# Side-chain swaps in an antibody against HycA

The target is the formate hydrogenlyase regulator HycA from Rouxiella aceris, or possibly one domain of it. The site is mostly helical, with some strand and loop residues, and the binder is an antibody Fv.

Target sequence: MSTLNDLVAQSEYIADKKCRLENQWHSYHSTLIRAVTLSNKKINHQFTCSIDNDIRFKLFNHFTVCIHLDNGFYNQNIAYRINLNDASEDEQFLTFAHATLDENNKIDEQIDINNQQEIFQHYLNKIQPIYQCIFDALQSKQPITPALKKLLNSI

Starting antibody: VH: QVQLVQSGAEVKKPGASVKVSCKASGYTFTDYDTHWVRQAPGQGLEWMGETSTYLDDTTYNEKFKGKATMTRDTSTSTAYMELSSLRSEDTAVYYCTIISQSEYRFEYWGQGTLVTVSS VL: DIVMTQTPLSLSVTPGQPASISCRSSQSLLLSYDVYELEWYLQKPGQSPKLLIYKGSNRESGVPDRFSGSGSGTGFTLKISRVEAEDVGVYYCFQLFKHPFTFGGGTKLEIK

This is the structural model for those sequences.
């Protein structure tokens, strides 16, 4: 039966691709959490949750950073988001960066997903504009949250 | 194939210093972080700190800040730990061990260096 | 600091019988999904520590399959299904989740 044989081969290919993408996300998830956890005191970035498929960090014991693989059957986009609302308000995450996940153990086609130092440096490059914005606002005695919202709206 | 060879046993007087070496072979030295572990006679194991090859940075267990100085020489694939102002309580076996960024487990250990501090 | 508590302090086992060593951490060692930053070592007399189990349950290459690790959260167990004479030594659990990395107090295994 050529139609059944074709569908079986296609099914195996599809399932393999999906499984490999999921395994790459799990590798990224654990590698990033380890890197940030071991650098917590240096950059004020505390890992808070891994129960859901998301990664959550608390920045300066105030801002929540949420990182996830976008929803979809085979979505390769990692979104980096930050909640600027106070604890008394509902969370509202604004996207500040993206990255591409692939099944070849790479982030953004170049960064080895299993290399903790490369993954950490890649993440620092993504979050650095947030740190810079907070720093500049404090130096110029300007309100922080409006400055961050302005930054994120210009992206 | 991976080997960590430490310098030989040392006998020192109180107040002196000692520098223990840990020479690596069989791997790319810059792919691994070097850690140091202490074992006093008849006692358990105690993590002392690490030198990060990538960040060229050192993280000490607070207990050993000021006592230990950890350095490395990439050109000779050798890590060093210097203990200063030695006291009898510093008598121990000192181990080096390595962890790769990709495997992140302490798979390989040096043979240990006994440092004895006695008057 | 994460405190690692091992029990028992010593264990005397007849050859061929099972042994079980427990380790409890003062906080969760869960890194991601089912990955725990918990290792088990054996230190034979006069030797360096040797890695047996990593990530809570993974057996290091060359370690006999009579050794197994299990546990989750804050409670971990090393089991030896059939103790042999070469298994004599001190067993340590170790967390590498947060600095400073910390060892358990050790469990001495002896043959009756």
């Amino acid at each position: 039966m050529s139609t059944l044989n074709d569908l079986v081969a296609q099914s195996e290919y599809i399932a393999d691709k999906k499984c490999r993408l999921e395994n790459q996300w799990h590798s990224y998830h654990s590698t990033l959490i380890r890197a940030v956890t071991l650098s917590n005191k240096k950059i004020n970035h505390q890992f808070t949750c891994s129960i859901d498929n998301d990664i959550r960090f608390k920045l300066f014991n105030h801002f929540t950073v949420c990182i996830h693989l976008d929803n979809g059957f085979y979505n390769q986009n990692i979104a980096y988001r930050i909640n600027l609302n106070d604890a008394s308000e509902d969370e509202q995450f604004l996207t500040f960066a993206h990255a591409t996940l692939d099944e070849n153990n790479k982030i953004d086609e170049q960064i080895d997903i299993n290399n903790q130092q490369e993954i950490f440096q890649h993440y620092l490059n993504k979050i650095q504009p947030i740190y810079q914005c907070i720093f500049d606002a404090l130096q110029s005695k300007q309100p922080i949250t409006p400055a961050l919202k302005k930054l994120l709206n210009s992206i | 194939q991976v080997q960590l060879v430490q310098s030989g046993a040392e006998v020192k007087k109180p107040g002196a210093s000692v520098k223990v070496s840990c020479k690596a072979s069989g791997y790319t030295f810059t792919d691994y972080d070097t850690h140091w572990v202490r074992q006093a006679p008849g006692q358990g194991l105690e993590w002392m700190g690490e030198t990060s090859t990538y960040l060229d940075d050192t993280t000490y267990n607070e207990k050993f800040k000021g006592k230990a100085t950890m350095t490395r020489d990439t050109s000779t694939s050798t890590a060093y730990m210097e203990l200063s102002s030695l006291r009898s309580e510093d008598t121990a076996v000192y181990y080096c061990t390595i962890i790769s960024q990709s495997e992140y487990r302490f798979e390989y250990w040096g043979q240990g260096t006994l440092v004895t501090v006695s008057s | 600091d994460i405190v690692m508590t091992q029990t028992p302090l010593s264990l005397s086992v007849t050859p061929g019988q099972p042994a079980s060593i427990s380790c409890r951490s003062s906080q969760s060692l869960l890194l991601s999904y089912d990955v725990y930053e918990l290792e088990w070592y054996l230190q034979k007399p006069g030797q360096s520590p040797k890695l047996l189990i990593y990530k809570g349950s993974n057996r290091e290459s060359g370690v006999p399959d009579r050794f197994s690790g299990s546990g989750s959260g804050t409670g971990f167990t090393l089991k030896i299904s059939r103790v042999e004479a070469e298994d004599v030594g001190v067993y340590y659990c170790f967390q590498l989740f947060k600095h400073p990395f910390t060892f358990g107090g050790g469990t001495k295994l002896e043959i009756k």

Antibody residues are marked HC (heavy chain) or LC (light chain) and numbered sequentially along each chain; unmarked residues belong to HycA. Initially, the LC loops meet the stretch from Trp25 to Leu38, while the HC loops reach Arg34, Leu38, Lys42 and the region around Gln116.

Each mutant is built on and compared with the reference, the best design so far. All structures and outcomes are computed, and none has been confirmed by experiment.

## LC Ser32Thr + LC Glu37Asp

Predicted binding by this mutant trails that of the reference. LC Thr32 keeps the hydrogen bond to His29, and LC Asp37 the salt bridge to Arg34, but neighboring LC Tyr33 loses His29 and Asn53 while gaining the Asp52 backbone. Even conservative swaps can rearrange nearby contacts, and neither is kept.

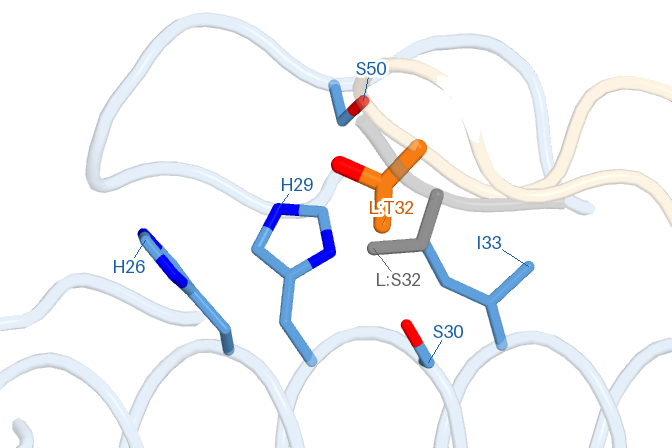
LC Ser32Thr near His29 and Ser30, with the old side chain gray, the new one orange and target residues blue. These views use one predicted model apiece and draw its polar contacts as dashes; the description keeps to bonds found in a majority of the models.

## LC Leu30Ala + LC Ser32Glu

Note on this pair: predicted binding goes down. LC Glu32 hydrogen-bonds to His26 instead of His29, and LC Ala30 only grazes Phe47. LC Tyr33 stops resting against both histidines, perhaps displaced by the longer glutamate. The reference stands.

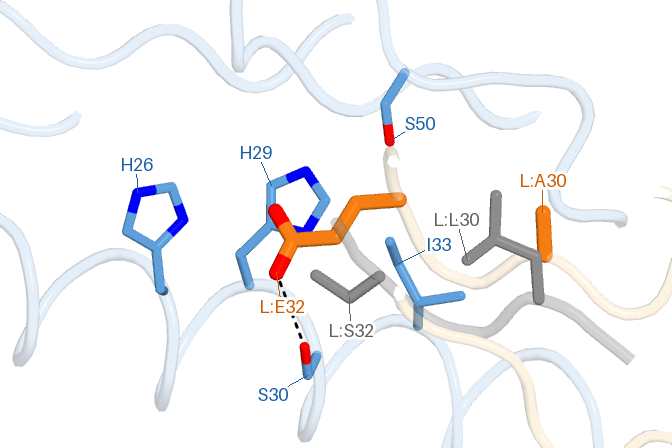
LC Leu30Ala + LC Ser32Glu near His26, His29 and Ser50.

## HC Tyr104Leu + LC Leu31Ile

The short version for these swaps: worse predicted binding. HC Leu104 retains Arg34 and Gln116 but gives up Leu38, while LC Ile31 touches Ser30, Ile33 and Arg34 as leucine did. The lost contact or isoleucine's different branching could be responsible, and both swaps are dropped.

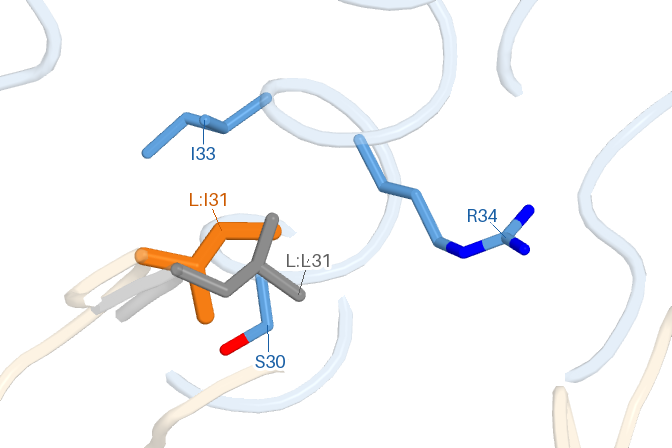
LC Leu31Ile beside Ser30, Ile33 and Arg34.

## HC Tyr54Phe + LC Phe97Tyr

Modelled binding by this mutant resembles that of the reference. Without the hydroxyl, HC Phe54 adds Phe120 to its Gln117 contact. LC Tyr97 stays against Thr37, though LC Lys98 loses that residue. A gain and a loss may cancel, and the reference is unchanged.

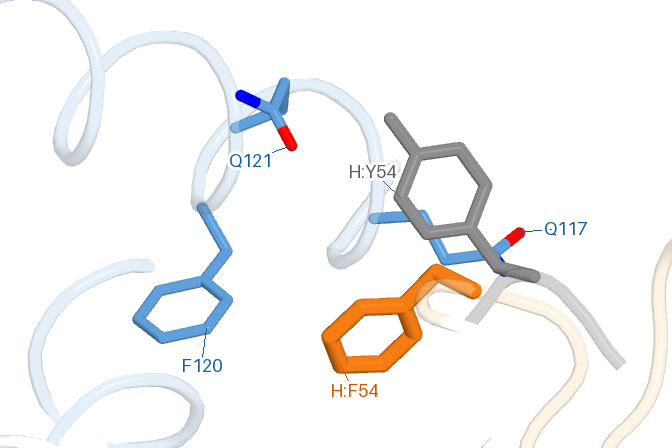
HC Tyr54Phe with Gln117, Phe120 and Gln121.

## LC Tyr33Gly + LC Lys55Arg

With these swaps, computed binding goes down. LC Tyr33 hydrogen-bonds to Trp25 and Asn53 and lies against His26 and His29, whereas glycine makes no lasting contact. LC Arg55, like lysine, leaves a positive charge near Arg34. Losing the tyrosine seems the likelier cost, and neither swap is kept.

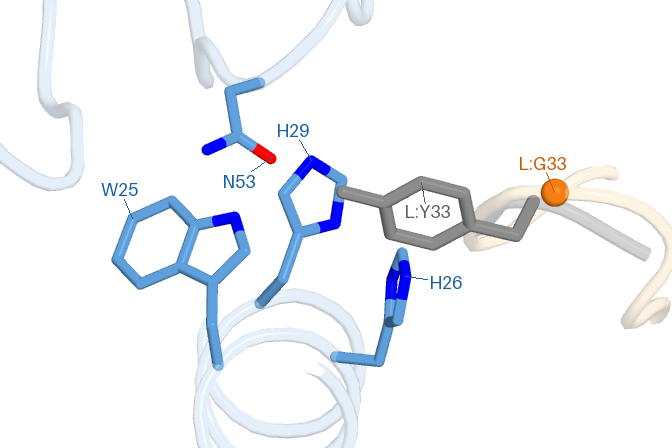
LC Tyr33Gly with Trp25, His26, His29 and Asn53.

## HC Ser102Arg + LC His99Phe

The short version for this mutant: better predicted binding. Where serine touches Asn114, HC Arg102 reaches Asp112 and forms a salt bridge. LC Phe99 keeps the Leu38 contact with a less polar ring, a natural partner for leucine. Either or both may help, and the pair enters the reference.

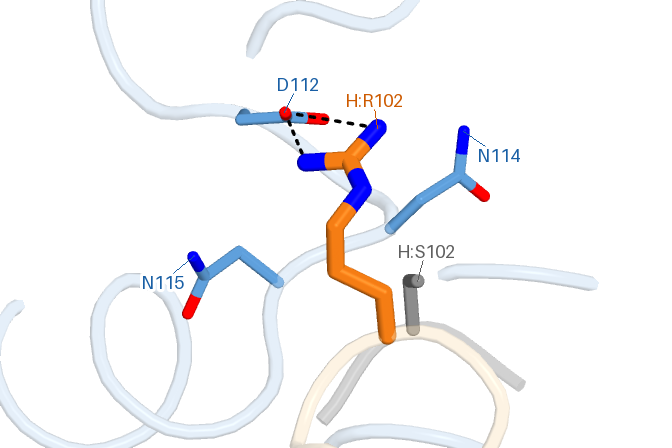
HC Ser102Arg with Asp112, Asn114 and Asn115.

## HC Tyr104Phe + LC Phe97Tyr

Binding by this mutant is predicted to match that of the new reference. HC Phe104 holds Arg34 and Leu38 but loses Gln116. LC Phe97 is only loosely engaged here, as is its tyrosine replacement. Neither hydroxyl appears decisive, and the reference stays.

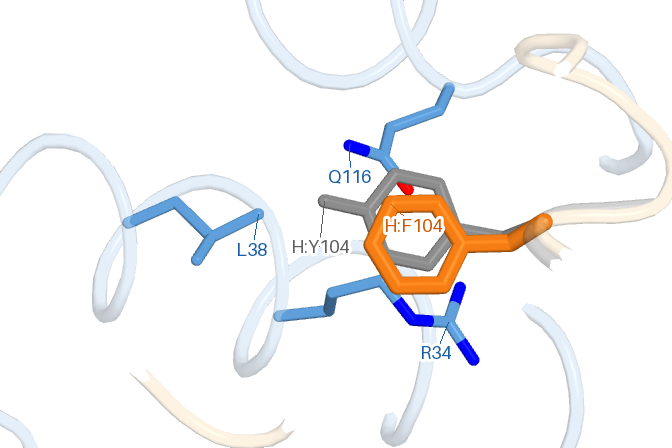
HC Tyr104Phe with Arg34, Leu38 and Gln116.

## HC Tyr104Leu + LC Leu30Arg

Note on this combination: predicted binding goes up. LC Leu30 merely brushes Phe47, whereas the long, polar arginine hydrogen-bonds to Ser50. HC Leu104 again keeps Arg34 and Gln116 without Leu38. That swap also appears in an earlier losing pair, so arginine is the more plausible contributor, though it is never tested alone. Both are carried forward.

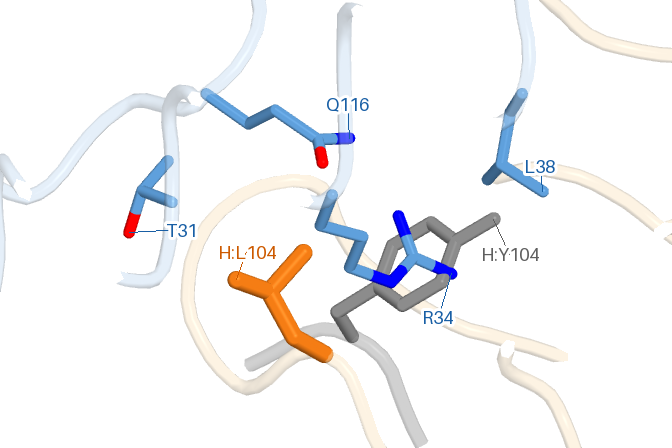
HC Tyr104Leu with Thr31, Arg34, Leu38 and Gln116.

## HC Arg102Lys + LC Phe101His

In short, this mutant is predicted to bind worse. HC Lys102 keeps the charge but loses the Asp112 salt bridge, suggesting that arginine's reach and forked tip matter. The smaller, more polar LC His101 also loosens the contact with Leu38. Both swaps are discarded.

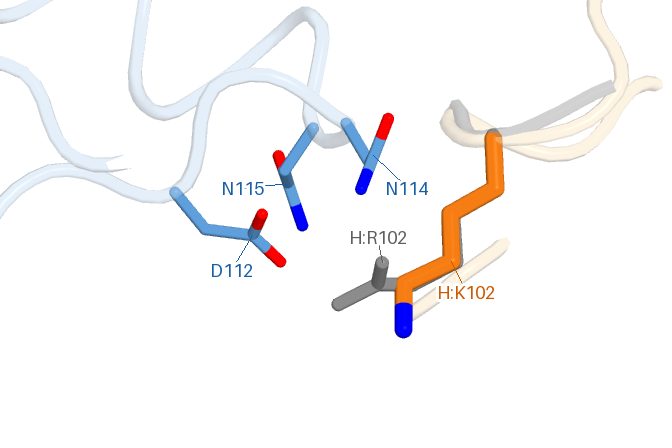
HC Arg102Lys with Asp112, Asn114 and Asn115.

## HC Tyr54Phe + LC Tyr33Arg

Predicted binding by this mutant surpasses that of the reference. LC Arg33 trades tyrosine's hydrogen bonds and ring contacts for a salt bridge to Asp52, and its backbone bonds to His26. HC Tyr54 by now touches Ala35, Gln116, Gln117 and Phe120, and phenylalanine adds Leu38. Charge pairing and nonpolar contact may both contribute, and both swaps join the reference.

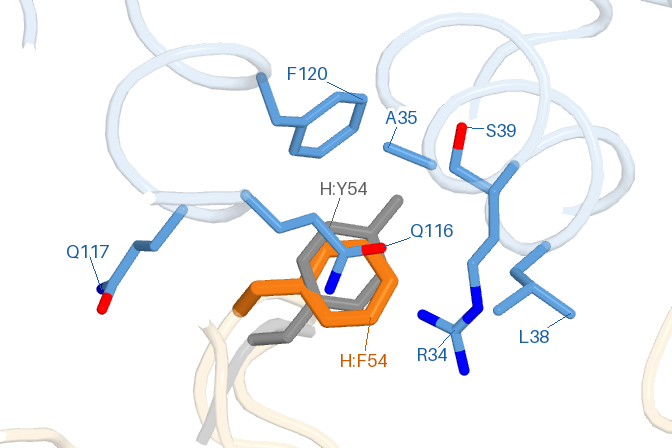
HC Tyr54Phe among Ala35, Leu38, Gln116, Gln117 and Phe120.

## LC Leu31Gln + LC Ser32Val

Note on these swaps: modelled binding falls sharply. LC Gln31 gains hydrogen bonds to Ser30 but loses leucine's Arg34 contact and backbone bond to Ser50. LC Val32, lacking a hydroxyl, forfeits serine's bonds to His29 and Ser30. The new bonds apparently cannot repay these losses, and the reference holds.

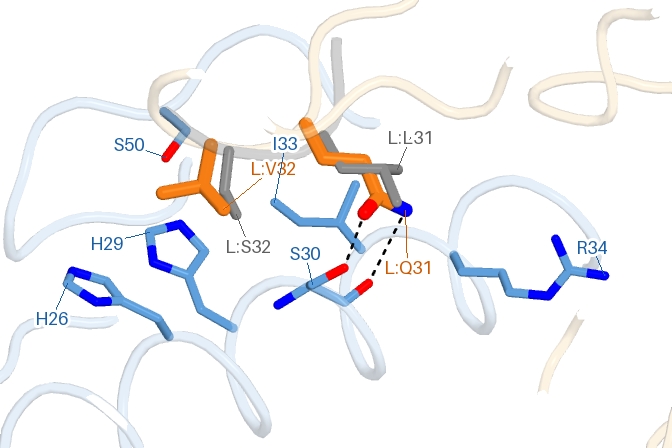
LC Leu31Gln + LC Ser32Val near His29, Ser30, Arg34 and Ser50.

## HC Leu104Ser + LC Arg30Tyr

The short version here: much worse expected binding. Small HC Ser104 touches Arg34 but no longer Gln116, and LC Tyr30 fails to reproduce arginine's hydrogen bonds to Ser50. The salt bridge from LC Arg33 to Asp52 also disappears, so the damage seems to spread. Neither swap is kept.

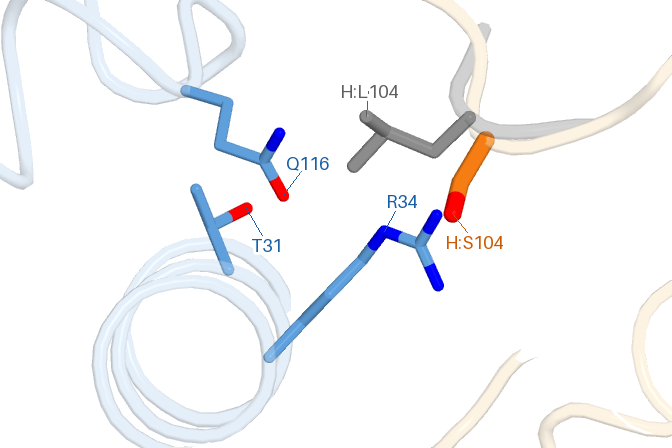
HC Leu104Ser with Thr31, Arg34 and Gln116.

## HC Phe54Leu + LC Leu31Val

Computed binding by this mutant falls behind that of the reference. HC Leu54 loses Leu38 and Gln117, while LC Val31 loses Arg34 and moves its backbone bond from Ser50 to His29. Both remain hydrophobic but probably fill their spaces less well. The pair is dropped.

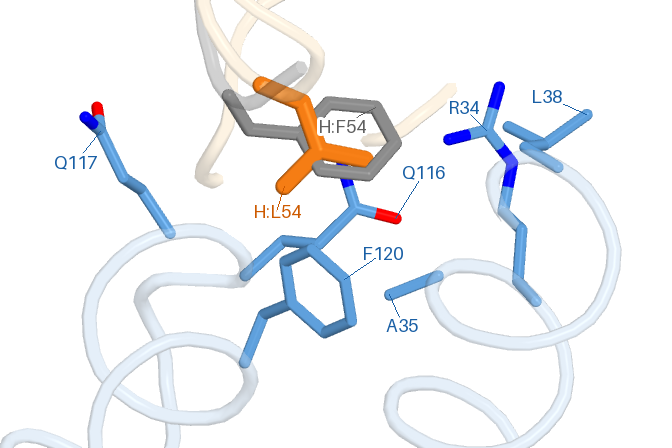
HC Phe54Leu with Ala35, Leu38, Gln117 and Phe120.

## HC Leu104Val + LC Ser32Lys

With this pair, predicted binding drops steeply. The shorter HC Val104 loses Gln116, and a hydrogen bond from HC Gln101 to that residue goes too. LC Lys32 bonds to His26 and Ser30 but no longer to His29. Its added contacts apparently do not compensate, and the reference remains.

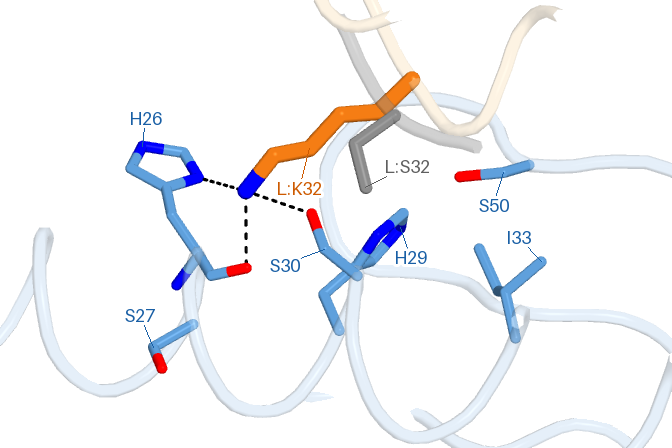
LC Ser32Lys near His26, His29 and Ser30.

## HC Asp57Tyr + LC Ser32Thr

In brief, this mutant is predicted to bind far worse. Neutral HC Tyr57 still lies against Lys42 but cannot form aspartate's salt bridge. LC Thr32 loses serine's bonds to His29 and Ser30 despite having a hydroxyl, perhaps because its extra methyl fits poorly. Neither swap advances.

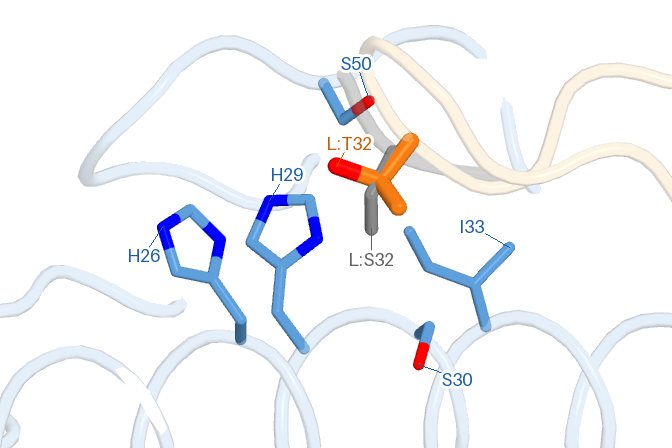
LC Ser32Thr near His29, Ser30 and Ser50.

## HC Asp57Glu + LC Phe97Leu

Expected binding by this mutant trails the reference by a wide margin. HC Glu57 preserves the Lys42 salt bridge, and LC Leu97 keeps Thr37 but loses Phe47. Elsewhere, backbone-mediated bonds to Ser50 vanish and HC Leu55 leaves Ser39. These changes only partly explain so large a drop, and the pair is set aside.

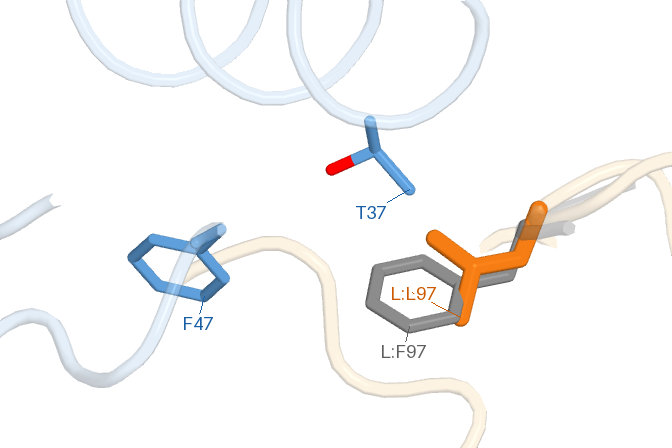
LC Phe97Leu with Thr37 and Phe47.

## HC Leu55Phe + LC Phe101Val

Note on this mutant: predicted binding goes far down. In the reference, HC Leu55 sits against Ser39 and Phe120, and LC Phe101 against Leu38. The mutant cannot be placed reliably on HycA, so crowding at one position or a gap at the other remains conjecture. Both swaps are rejected.

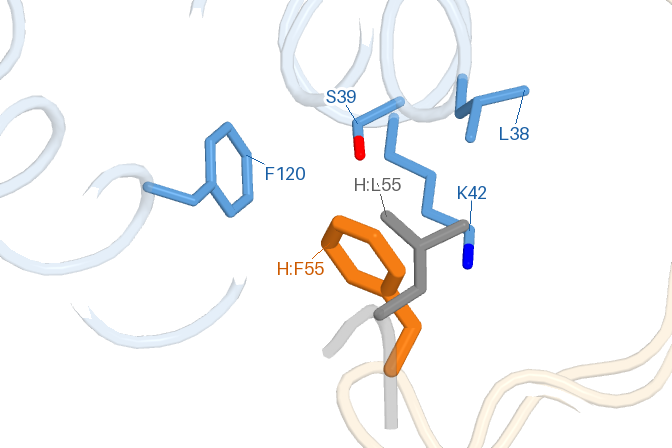
HC Leu55Phe with Leu38, Ser39, Lys42 and Phe120.

## The resulting antibody

The best design carries HC Tyr54Phe + HC Ser102Arg + HC Tyr104Leu + LC Leu30Arg + LC Tyr33Arg + LC His99Phe. It is predicted to bind far better than the starting antibody, with a confidently modelled interface.

Final sequence: VH: QVQLVQSGAEVKKPGASVKVSCKASGYTFTDYDTHWVRQAPGQGLEWMGETSTFLDDTTYNEKFKGKATMTRDTSTSTAYMELSSLRSEDTAVYYCTIISQRELRFEYWGQGTLVTVSS VL: DIVMTQTPLSLSVTPGQPASISCRSSQSLRLSRDVYELEWYLQKPGQSPKLLIYKGSNRESGVPDRFSGSGSGTGFTLKISRVEAEDVGVYYCFQLFKFPFTFGGGTKLEIK

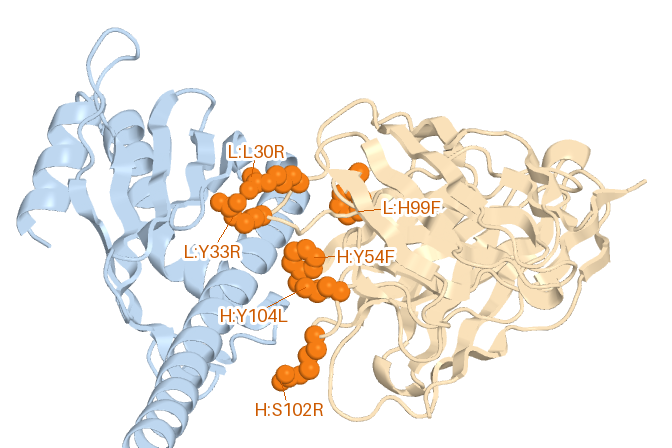
The final complex, with HycA pale blue, the antibody pale orange and changed side chains as orange spheres.

## What HycA wants from a binder

The predictions favor charged side chains that reach specific partners: HC Arg102 for Asp112, LC Arg33 for Asp52, LC Arg30 for Ser50, HC Asp57 for Lys42 and LC Glu37 for Arg34. HC Gln101, never varied, adds hydrogen bonds to Gln116 and Gln117.

Along the helices, they favor substantial nonpolar side chains. HC Phe54, LC Phe99 and LC Phe101 surround Leu38, while HC Leu104 and LC Leu31 flank Arg34. HC Leu55 meets Ser39 and Phe120, and LC Phe97 spans Thr37 and Phe47. Beside His29, the preference is for small, polar LC Ser32, since every mutant replacing it fares worse.

The predictions argue against shrinking the final design's nonpolar residues or making them polar, removing its salt bridges, and assuming that lysine can stand in for arginine or threonine for serine. Because all swaps come in pairs, each preference at a single position remains an inference.